# Editing a nanobody against a phage tail terminator protein

The target was a phage tail terminator protein from Pyramidobacter, possibly a single domain of it, and the binder was a nanobody.

Target sequence: MTLVEAIRALVAGAGVQNVYIVDAPESLLSAGAVVVIPYGADTYETLPIGMQHFQIRVSAASFVASEALCWQAFRALADKTITGADRRCISSVAANQEPFFLGKEDALYIHEFNVQVTACWKE

Starting nanobody: EVQLVESGGGLVQAGGSLRLSCVASGITVSKNLLAWYRQPPGNERDWVATIFGGIIGYADSVKGRFTVSRDNAKNTLYLQMNSLEPEDTATYYCWDQDNRIWGQGTLVTVSS

Modelled complex:
């Protein structure tokens, strides 16, 4: 299980039904969807660890629904650890910012936050 | 064709146990994000439990009483339900999030 798959599973494991990697079917965006988007990774020259970066983007047909779903995803990931991924050590999840309103696009309200996962290099 | 078939529901006394099965075809249970949901009579479907890889999540109302598991050789997802309460009365559904497919459901009735 990759780290992005583990992030998706943590959000789904909090009761979120519509959780996708990279993009969601357009028909589900108004119903309420959480999309996990990997967007970068850092390594450290002197340590066998790295940091992977993920954007958690949430959409729904109303501001309140989008905000609530985004907070649900945030609470599912805040201060979590990941075991059983394709990494040798326990990976830590950090949510560096609270959910914020990104904007409205057509009939969709969009919220997001970012998470970072500190993990050992896989063997 | 992806298909999920639930079984193991029935009538049970409060405090009793049941094990539900969800036999999958067209997918591999170890590779998909799978969940149990339940629909109490006259209500919406409620999330019960999710399993993907080594990550498992439970609704607060079932933590400590229900256990989700899978048998990869039989391509089957299980829900072990212990210490059943009348409030657990519902139709239980298996859900494949990746293909967005529901099973037909299996009815669980818990009598007081």
């Amino acid at each position: 299980m990759t780290l992005v798959e583990a992030i998706r599973a943590l959000v789904a494991g909090a009761g979120v039904q519509n959780v996708y990697i990279v993009d969601a079917p357009e028909s589900l965006l108004s119903a309420g969807a959480v999309v996990v988007i990997p967007y970068g990774a850092d390594t450290y020259e002197t340590l066998p660890i790295g940091m992977q970066h993920f954007q958690i983007r949430v959409s729904a047909a109303s501001f309140v629904a989008s905000e609530a779903l985004c907070w649900q995803a945030f609470r599912a990931l805040a201060d979590k650890t990941i075991t059983g991924a394709d990494r040798r050590c326990i990976s830590s999840v950090a949510a560096n910012q609270e959910p914020f309103f990104l904007g409205k696009e057509d009939a969709l309200y969009i919220h997001e936050f970012n998470v970072q996962v500190t993990a050992c290099w896989k063997e | 064709e992806v298909q999920l078939v639930e079984s193991g529901g029935g009538l049970v006394q409060a405090g009793g146990s049941l094990r539900l099965s969800c036999v999958a075809s067209g997918i591999t249970v170890s590779k998909n994000l799978l969940a149990w949901y339940r629909q109490p009579p006259g209500n919406e479907r409620d999330w019960v439990a999710t399993i993907f890889g080594g990550i498992i999540g439970y609704a607060d109302s079932v933590k400590g009483r229900f256990t989700v598991s899978r048998d990869n050789a039989k391509n089957t997802l299980y829900l072990q339900m212990n210490s059943l309460e009348p409030e657990d009365t519902a139709t239980y559904y298996c859900w494949d999030q990746d293909n967005r497919i529901w099973g037909q459901g299996t009815l669980v009735t818990v009598s007081s």

Residues are numbered sequentially along each chain, without an antibody numbering scheme. All structures and outcomes were computed, with each edit judged by how a prediction rated the interface, and nothing was measured.

The starting nanobody sat against a target helix rich in small residues. Its CDR2 loop placed F52 against the target's M1, E5 and A9, and I55 against M1, A6, A9 and L10. Binder T50 lay on A12 and G13, hydrogen bonding to the A12 backbone. L33 in CDR1 rested on the target's R8 and A12, while framework W47 covered G13, A14 and G15.

From CDR3, D98 formed a salt bridge with target R8, and Q97 hydrogen bonded to R8 and the backbone of Q17 and V19. Binder W95 and R100 leaned on the target's Q17 and L28, respectively.

## I55->V

With I55->V, the modelled interface deteriorated. Isoleucine had reached the target's M1, A6, A9 and L10, whereas the mutant could not be placed reliably. Valine is one carbon shorter and may have left this hydrophobic patch underfilled.

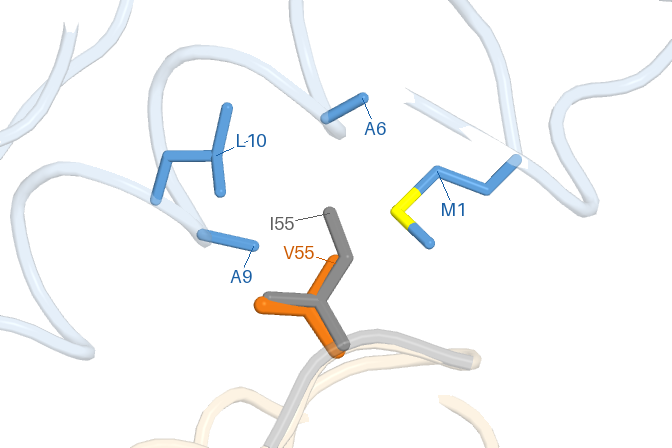
I55->V near target M1, A6, A9 and L10, with the old side chain gray, the new one orange and target residues blue. These views use one predicted model apiece and draw its polar contacts as dashes; only those that persist from model to model count as bonds in the text.

## G54->N

G54->N improved the modelled interface. Glycine had only grazed target M1, but asparagine hydrogen bonded to both the backbone and side chain of target T83. Its amide probably helped by pairing with polar groups that glycine could not reach. Binder Y37 also gained contact with target Q17, and this mutant became the best design so far.

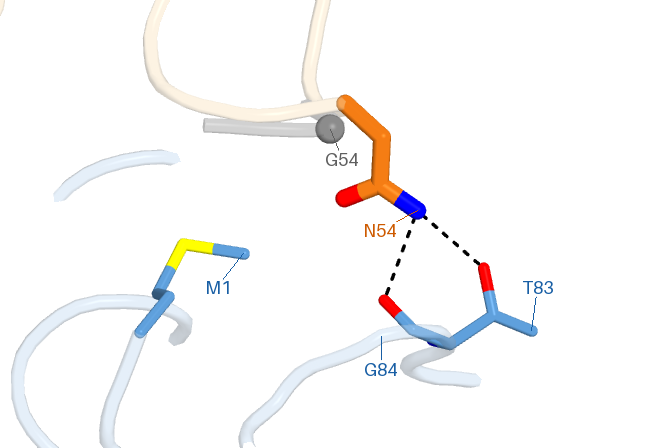
G54->N with target M1, T83 and G84.

## L33->I and D98->W

The modelled interface deteriorated sharply under L33->I and D98->W, leaving no dependable binding pose. Tryptophan could not reproduce the salt bridge from D98 to target R8, and isoleucine branches closer to the backbone than the leucine that had rested on R8 and A12. Either edit could have been responsible.

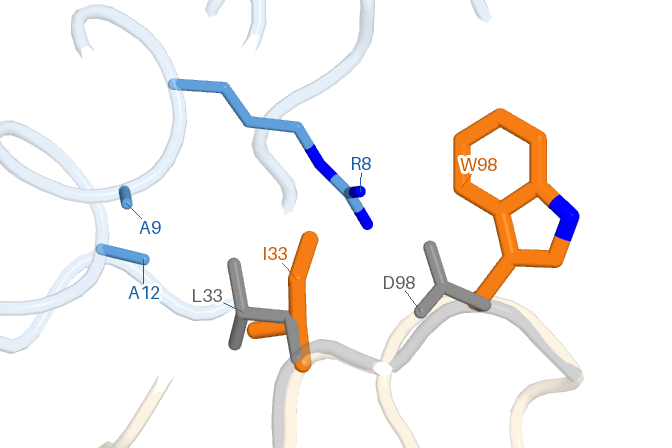
L33->I and D98->W, overlaid on the earlier pose, with target R8, A9 and A12.

## D98->Y and R100->N

Combining D98->Y with R100->N made the modelled interface much worse, and the nanobody's position became uncertain. In the best design so far, R100 hydrogen bonded to target N18 and Y20 and lay against L28. Asparagine has far less reach, while tyrosine at 98 lacks the charge that paired with R8. Their effects could not be separated.

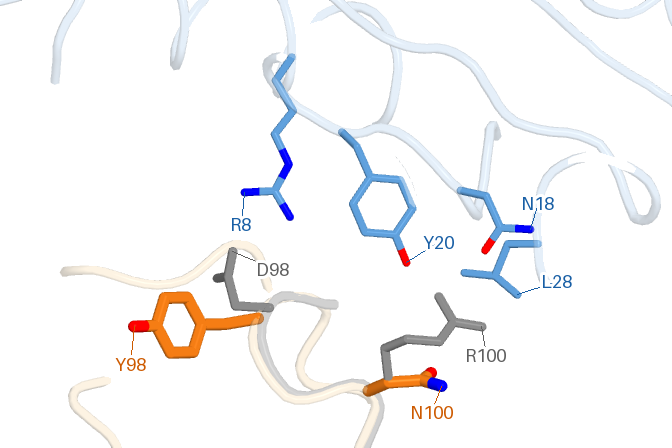
D98->Y and R100->N, overlaid on the earlier pose, with target R8, N18, Y20 and L28.

## T50->I and D98->G

T50->I with D98->G brought a large deterioration in the modelled interface. No convincing pose emerged. Isoleucine added bulk where threonine lay close to target A12 and G13, and glycine removed the charged partner of R8. Crowding, the missing salt bridge or both may have mattered.

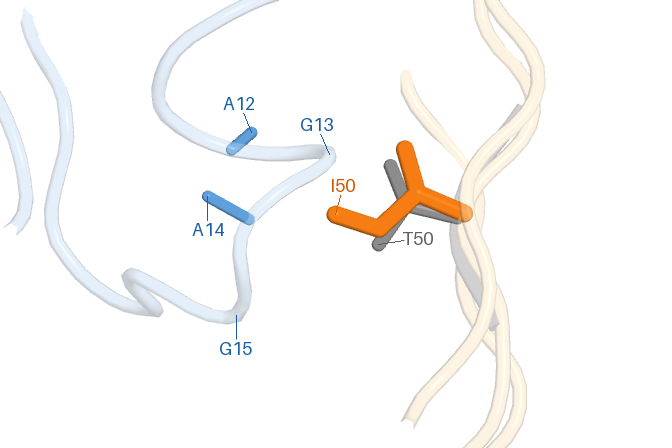
T50->I, overlaid on the earlier pose, with target A12, G13, A14 and G15.

## L33->T and Y58->F

After L33->T and Y58->F, the modelled interface deteriorated markedly and the docking was unresolved. Threonine offers less hydrophobic surface to target R8 and A12 than leucine did. Y58 had only brushed target G13, which makes position 33 the likelier cause, though the lost tyrosine hydroxyl was not tested separately.

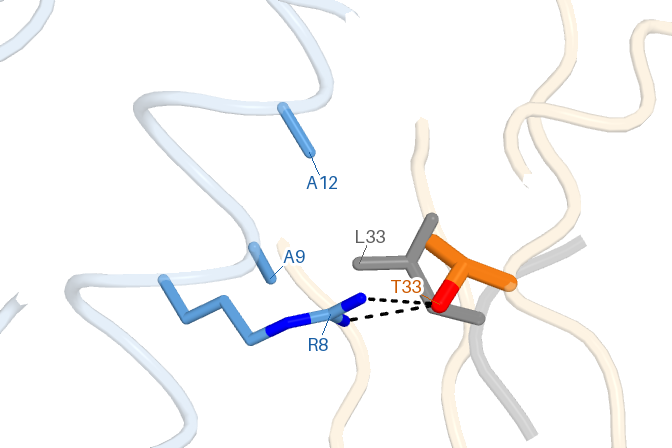
L33->T with target R8, A9 and A12.

## G57->M

G57->M caused the modelled interface to deteriorate greatly. Glycine had made only glancing contact with target G13, and the mutant had no reliable placement. Methionine adds bulk and restricts the backbone, but the contacts did not explain so large an effect.

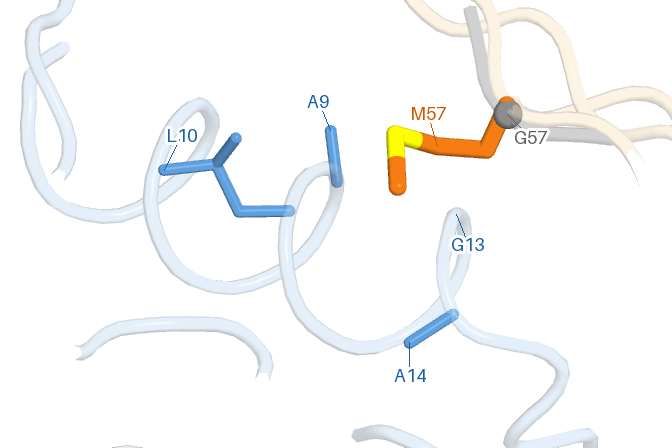
G57->M, overlaid on the earlier pose, with target A9, L10, G13 and A14.

## G57->M and Q97->H

When G57->M was paired with Q97->H, the modelled interface improved. Methionine now settled on target G13. Glutamine at 97 had hydrogen bonded to the backbone of target Q17 and V19. Histidine kept the Q17 bond, lay against A12 and Q17, and bonded to R8 through its own backbone.

Elsewhere, binder R100 gained packing on target Y20 and W102 on Q17, while N54 lost its bond to the T83 side chain and I55 lost contact with L10. Since methionine alone had fared badly, histidine made the difference in this setting, perhaps because its ring combines packing with hydrogen bonding. Both edits were carried forward.

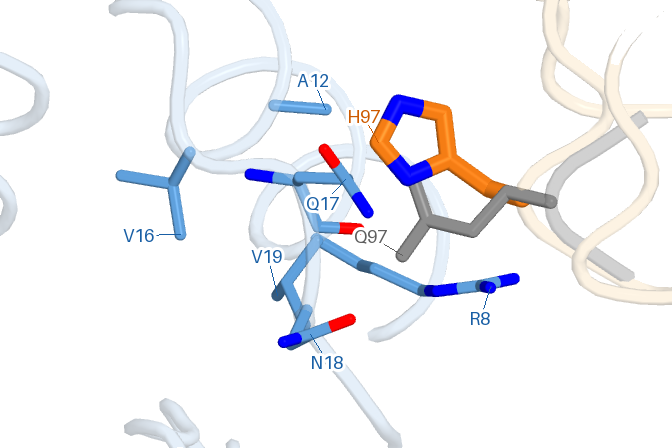
Q97->H with target R8, A12, V16, Q17, N18 and V19.

## T50->L

The modelled interface fell off steeply with T50->L, and no trustworthy pose remained. In the best design so far, threonine lay on target A12 and G13 and hydrogen bonded to the A12 backbone. Leucine is larger and has no hydroxyl. As with the earlier isoleucine, the result suggested a tight site suited to a small polar residue.

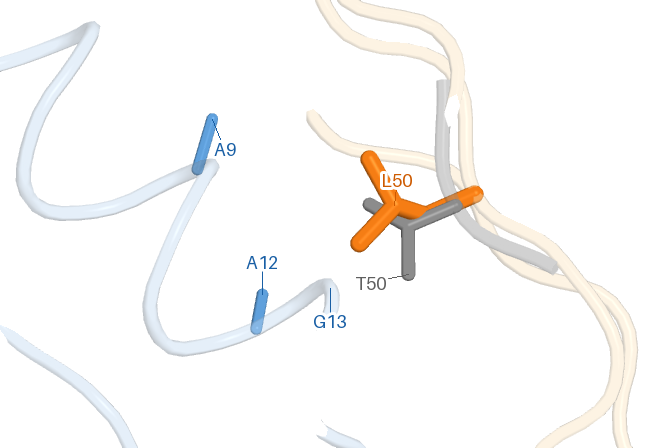
T50->L, overlaid on the earlier pose, with target A9, A12 and G13.

## F52->L

F52->L left the modelled interface far worse. Phenylalanine had spread across target M1, E5 and A9, while the leucine mutant found no well-defined position. Hydrophobicity alone seemed insufficient, and the broad, flat ring probably mattered.

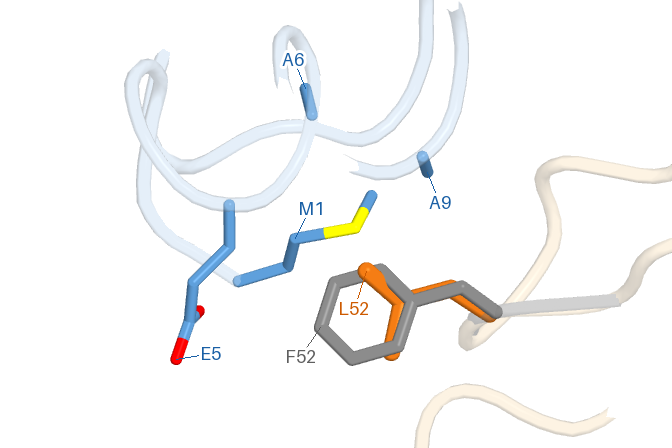
F52->L with target M1, E5, A6 and A9.

## M57->D and H97->Q

A large deterioration of the modelled interface followed M57->D and H97->Q, with the pose in doubt. Aspartate put a charge where methionine had covered target G13, and glutamine removed the ring lying on A12 and Q17. Q97 had already fared badly alongside M57, so the reversion might have been enough without the aspartate.

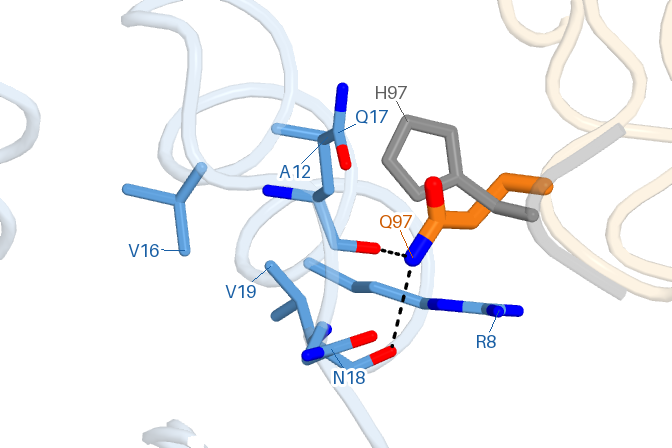
H97->Q with target R8, A12, V16, Q17, N18 and V19.

## I55->P

With I55->P, the modelled interface deteriorated severely and no credible pose was found. Proline has less reach than the isoleucine that contacted target M1, A6 and A9. It also constrains the backbone and may have reshaped CDR2.

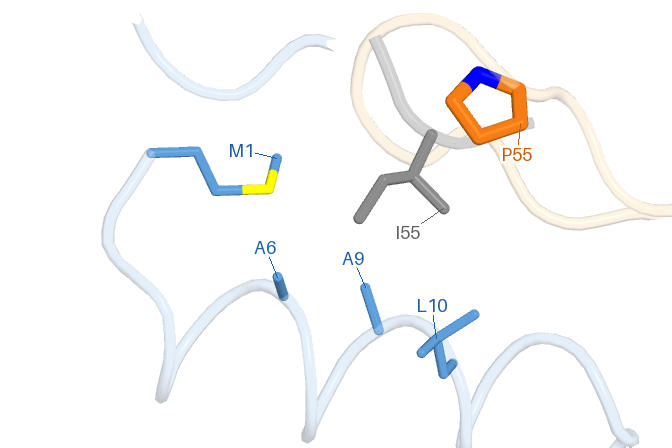
I55->P with target M1, A6, A9 and L10.

## F52->R

F52->R greatly worsened the modelled interface. Arginine might in principle pair with target E5, but the mutant could not be docked with any certainty. Like leucine, it lacks the aromatic ring that covered M1, E5 and A9, and its charge may also have been unwelcome near target R8.

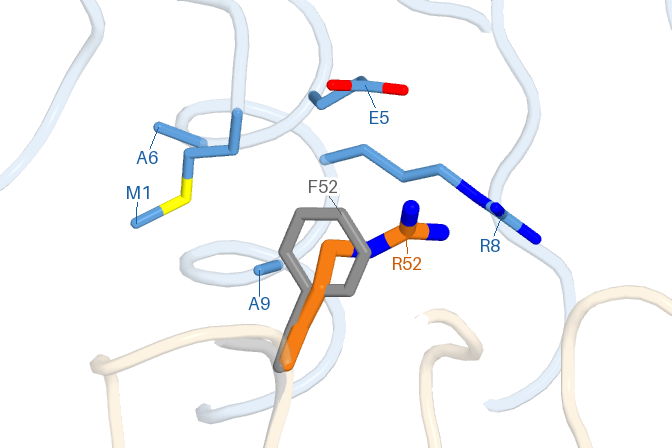
F52->R, overlaid on the earlier pose, with target M1, E5, A6, R8 and A9.

## G53->Y

The modelled interface improved with G53->Y. Glycine had no consistent contact with the target, whereas tyrosine rested on M1, and neighboring N54 regained its bond to the side chain of target T83. Aromatic rings pack well against methionine, and this one may also have steadied the loop. The mutant became the best design so far.

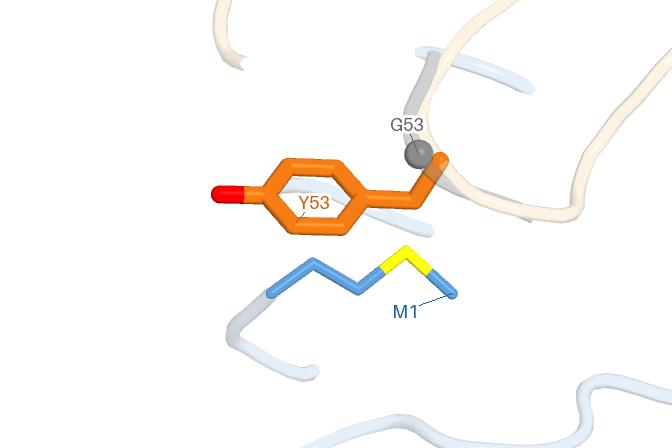
G53->Y with target M1.

## F52->L and I55->N

Under F52->L and I55->N, the modelled interface deteriorated heavily, with no reliable pose. Both original residues had covered target M1 and A9. The edits removed the ring and put a polar amide against that hydrophobic surface. F52->L had already been damaging alone, so the asparagine's share was unknown.

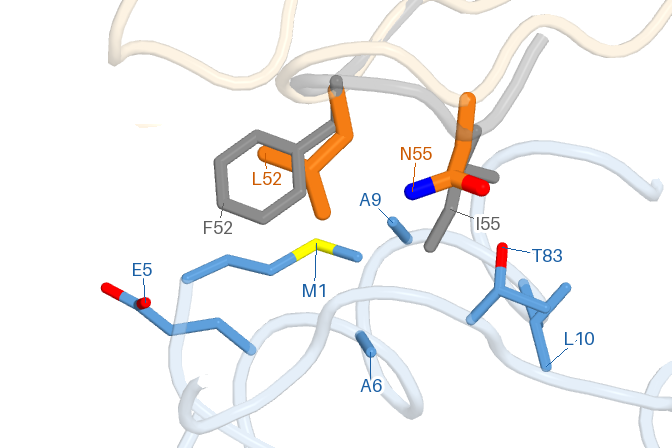
F52->L and I55->N, overlaid on the earlier pose, with target M1, E5, A6, A9, L10 and T83.

## I55->V with Y53 present

Made on the best design so far, I55->V led to a far worse modelled interface. Isoleucine had packed against target M1, A6 and A9, but valine only skimmed M1 and T83. Binder M57 gained contact with target L10, while N54 lost its hydrogen bonds to T83. The shorter side chain may have let CDR2 shift, disturbing its neighbor's contacts as well as its own.

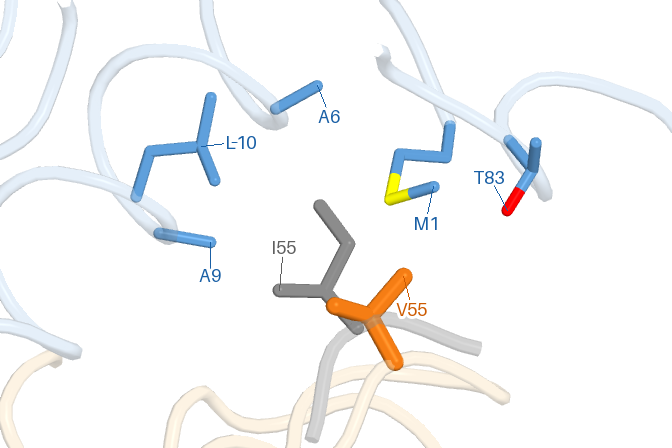
I55->V with target M1, A6, A9, L10 and T83.

## The final design

The best design overall carried G53->Y, G54->N, G57->M and Q97->H. Its modelled interface was much improved over the start and was predicted with confidence.

Final nanobody: EVQLVESGGGLVQAGGSLRLSCVASGITVSKNLLAWYRQPPGNERDWVATIFYNIIMYADSVKGRFTVSRDNAKNTLYLQMNSLEPEDTATYYCWDHDNRIWGQGTLVTVSS

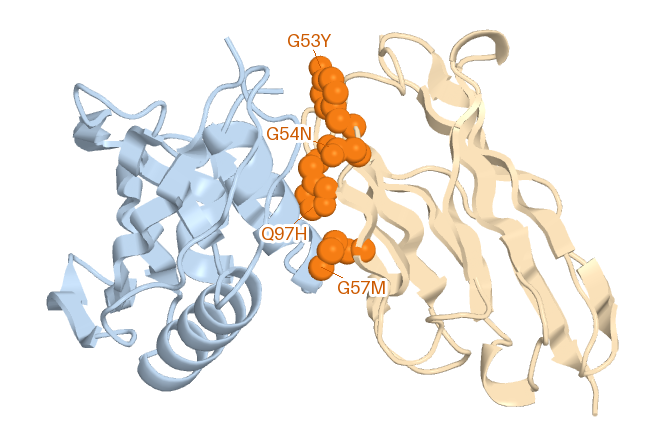
The final complex, with the target pale blue, the binder pale orange and the side chains that differ from the start as orange spheres.

## What this target wants from a binder

The predictions favor close, well-fitted cover of the target's helix and nearby M1. That means an aromatic ring at binder position 52, isoleucine at 55 and a small hydrogen-bonding threonine at 50. At the edge of this patch, they favor tyrosine at 53 against M1 and asparagine at 54 to pair with T83.

Near target A12 and Q17, they favor histidine at 97. Methionine at 57 was favored only in its company, and histidine was never tried without it. Binder L33 and D98 at target R8, and R100 at Y20 and L28, also appear worth keeping, although each was changed only alongside another edit. W47 on the end of the helix and Y37, W95 and W102 around Q17 complete the modelled interface, but were never varied.

The predictions argue against adding hydrophobic bulk at 50, removing the ring at 52, shortening or stiffening 55 and, less certainly, giving up the negative charge at 98.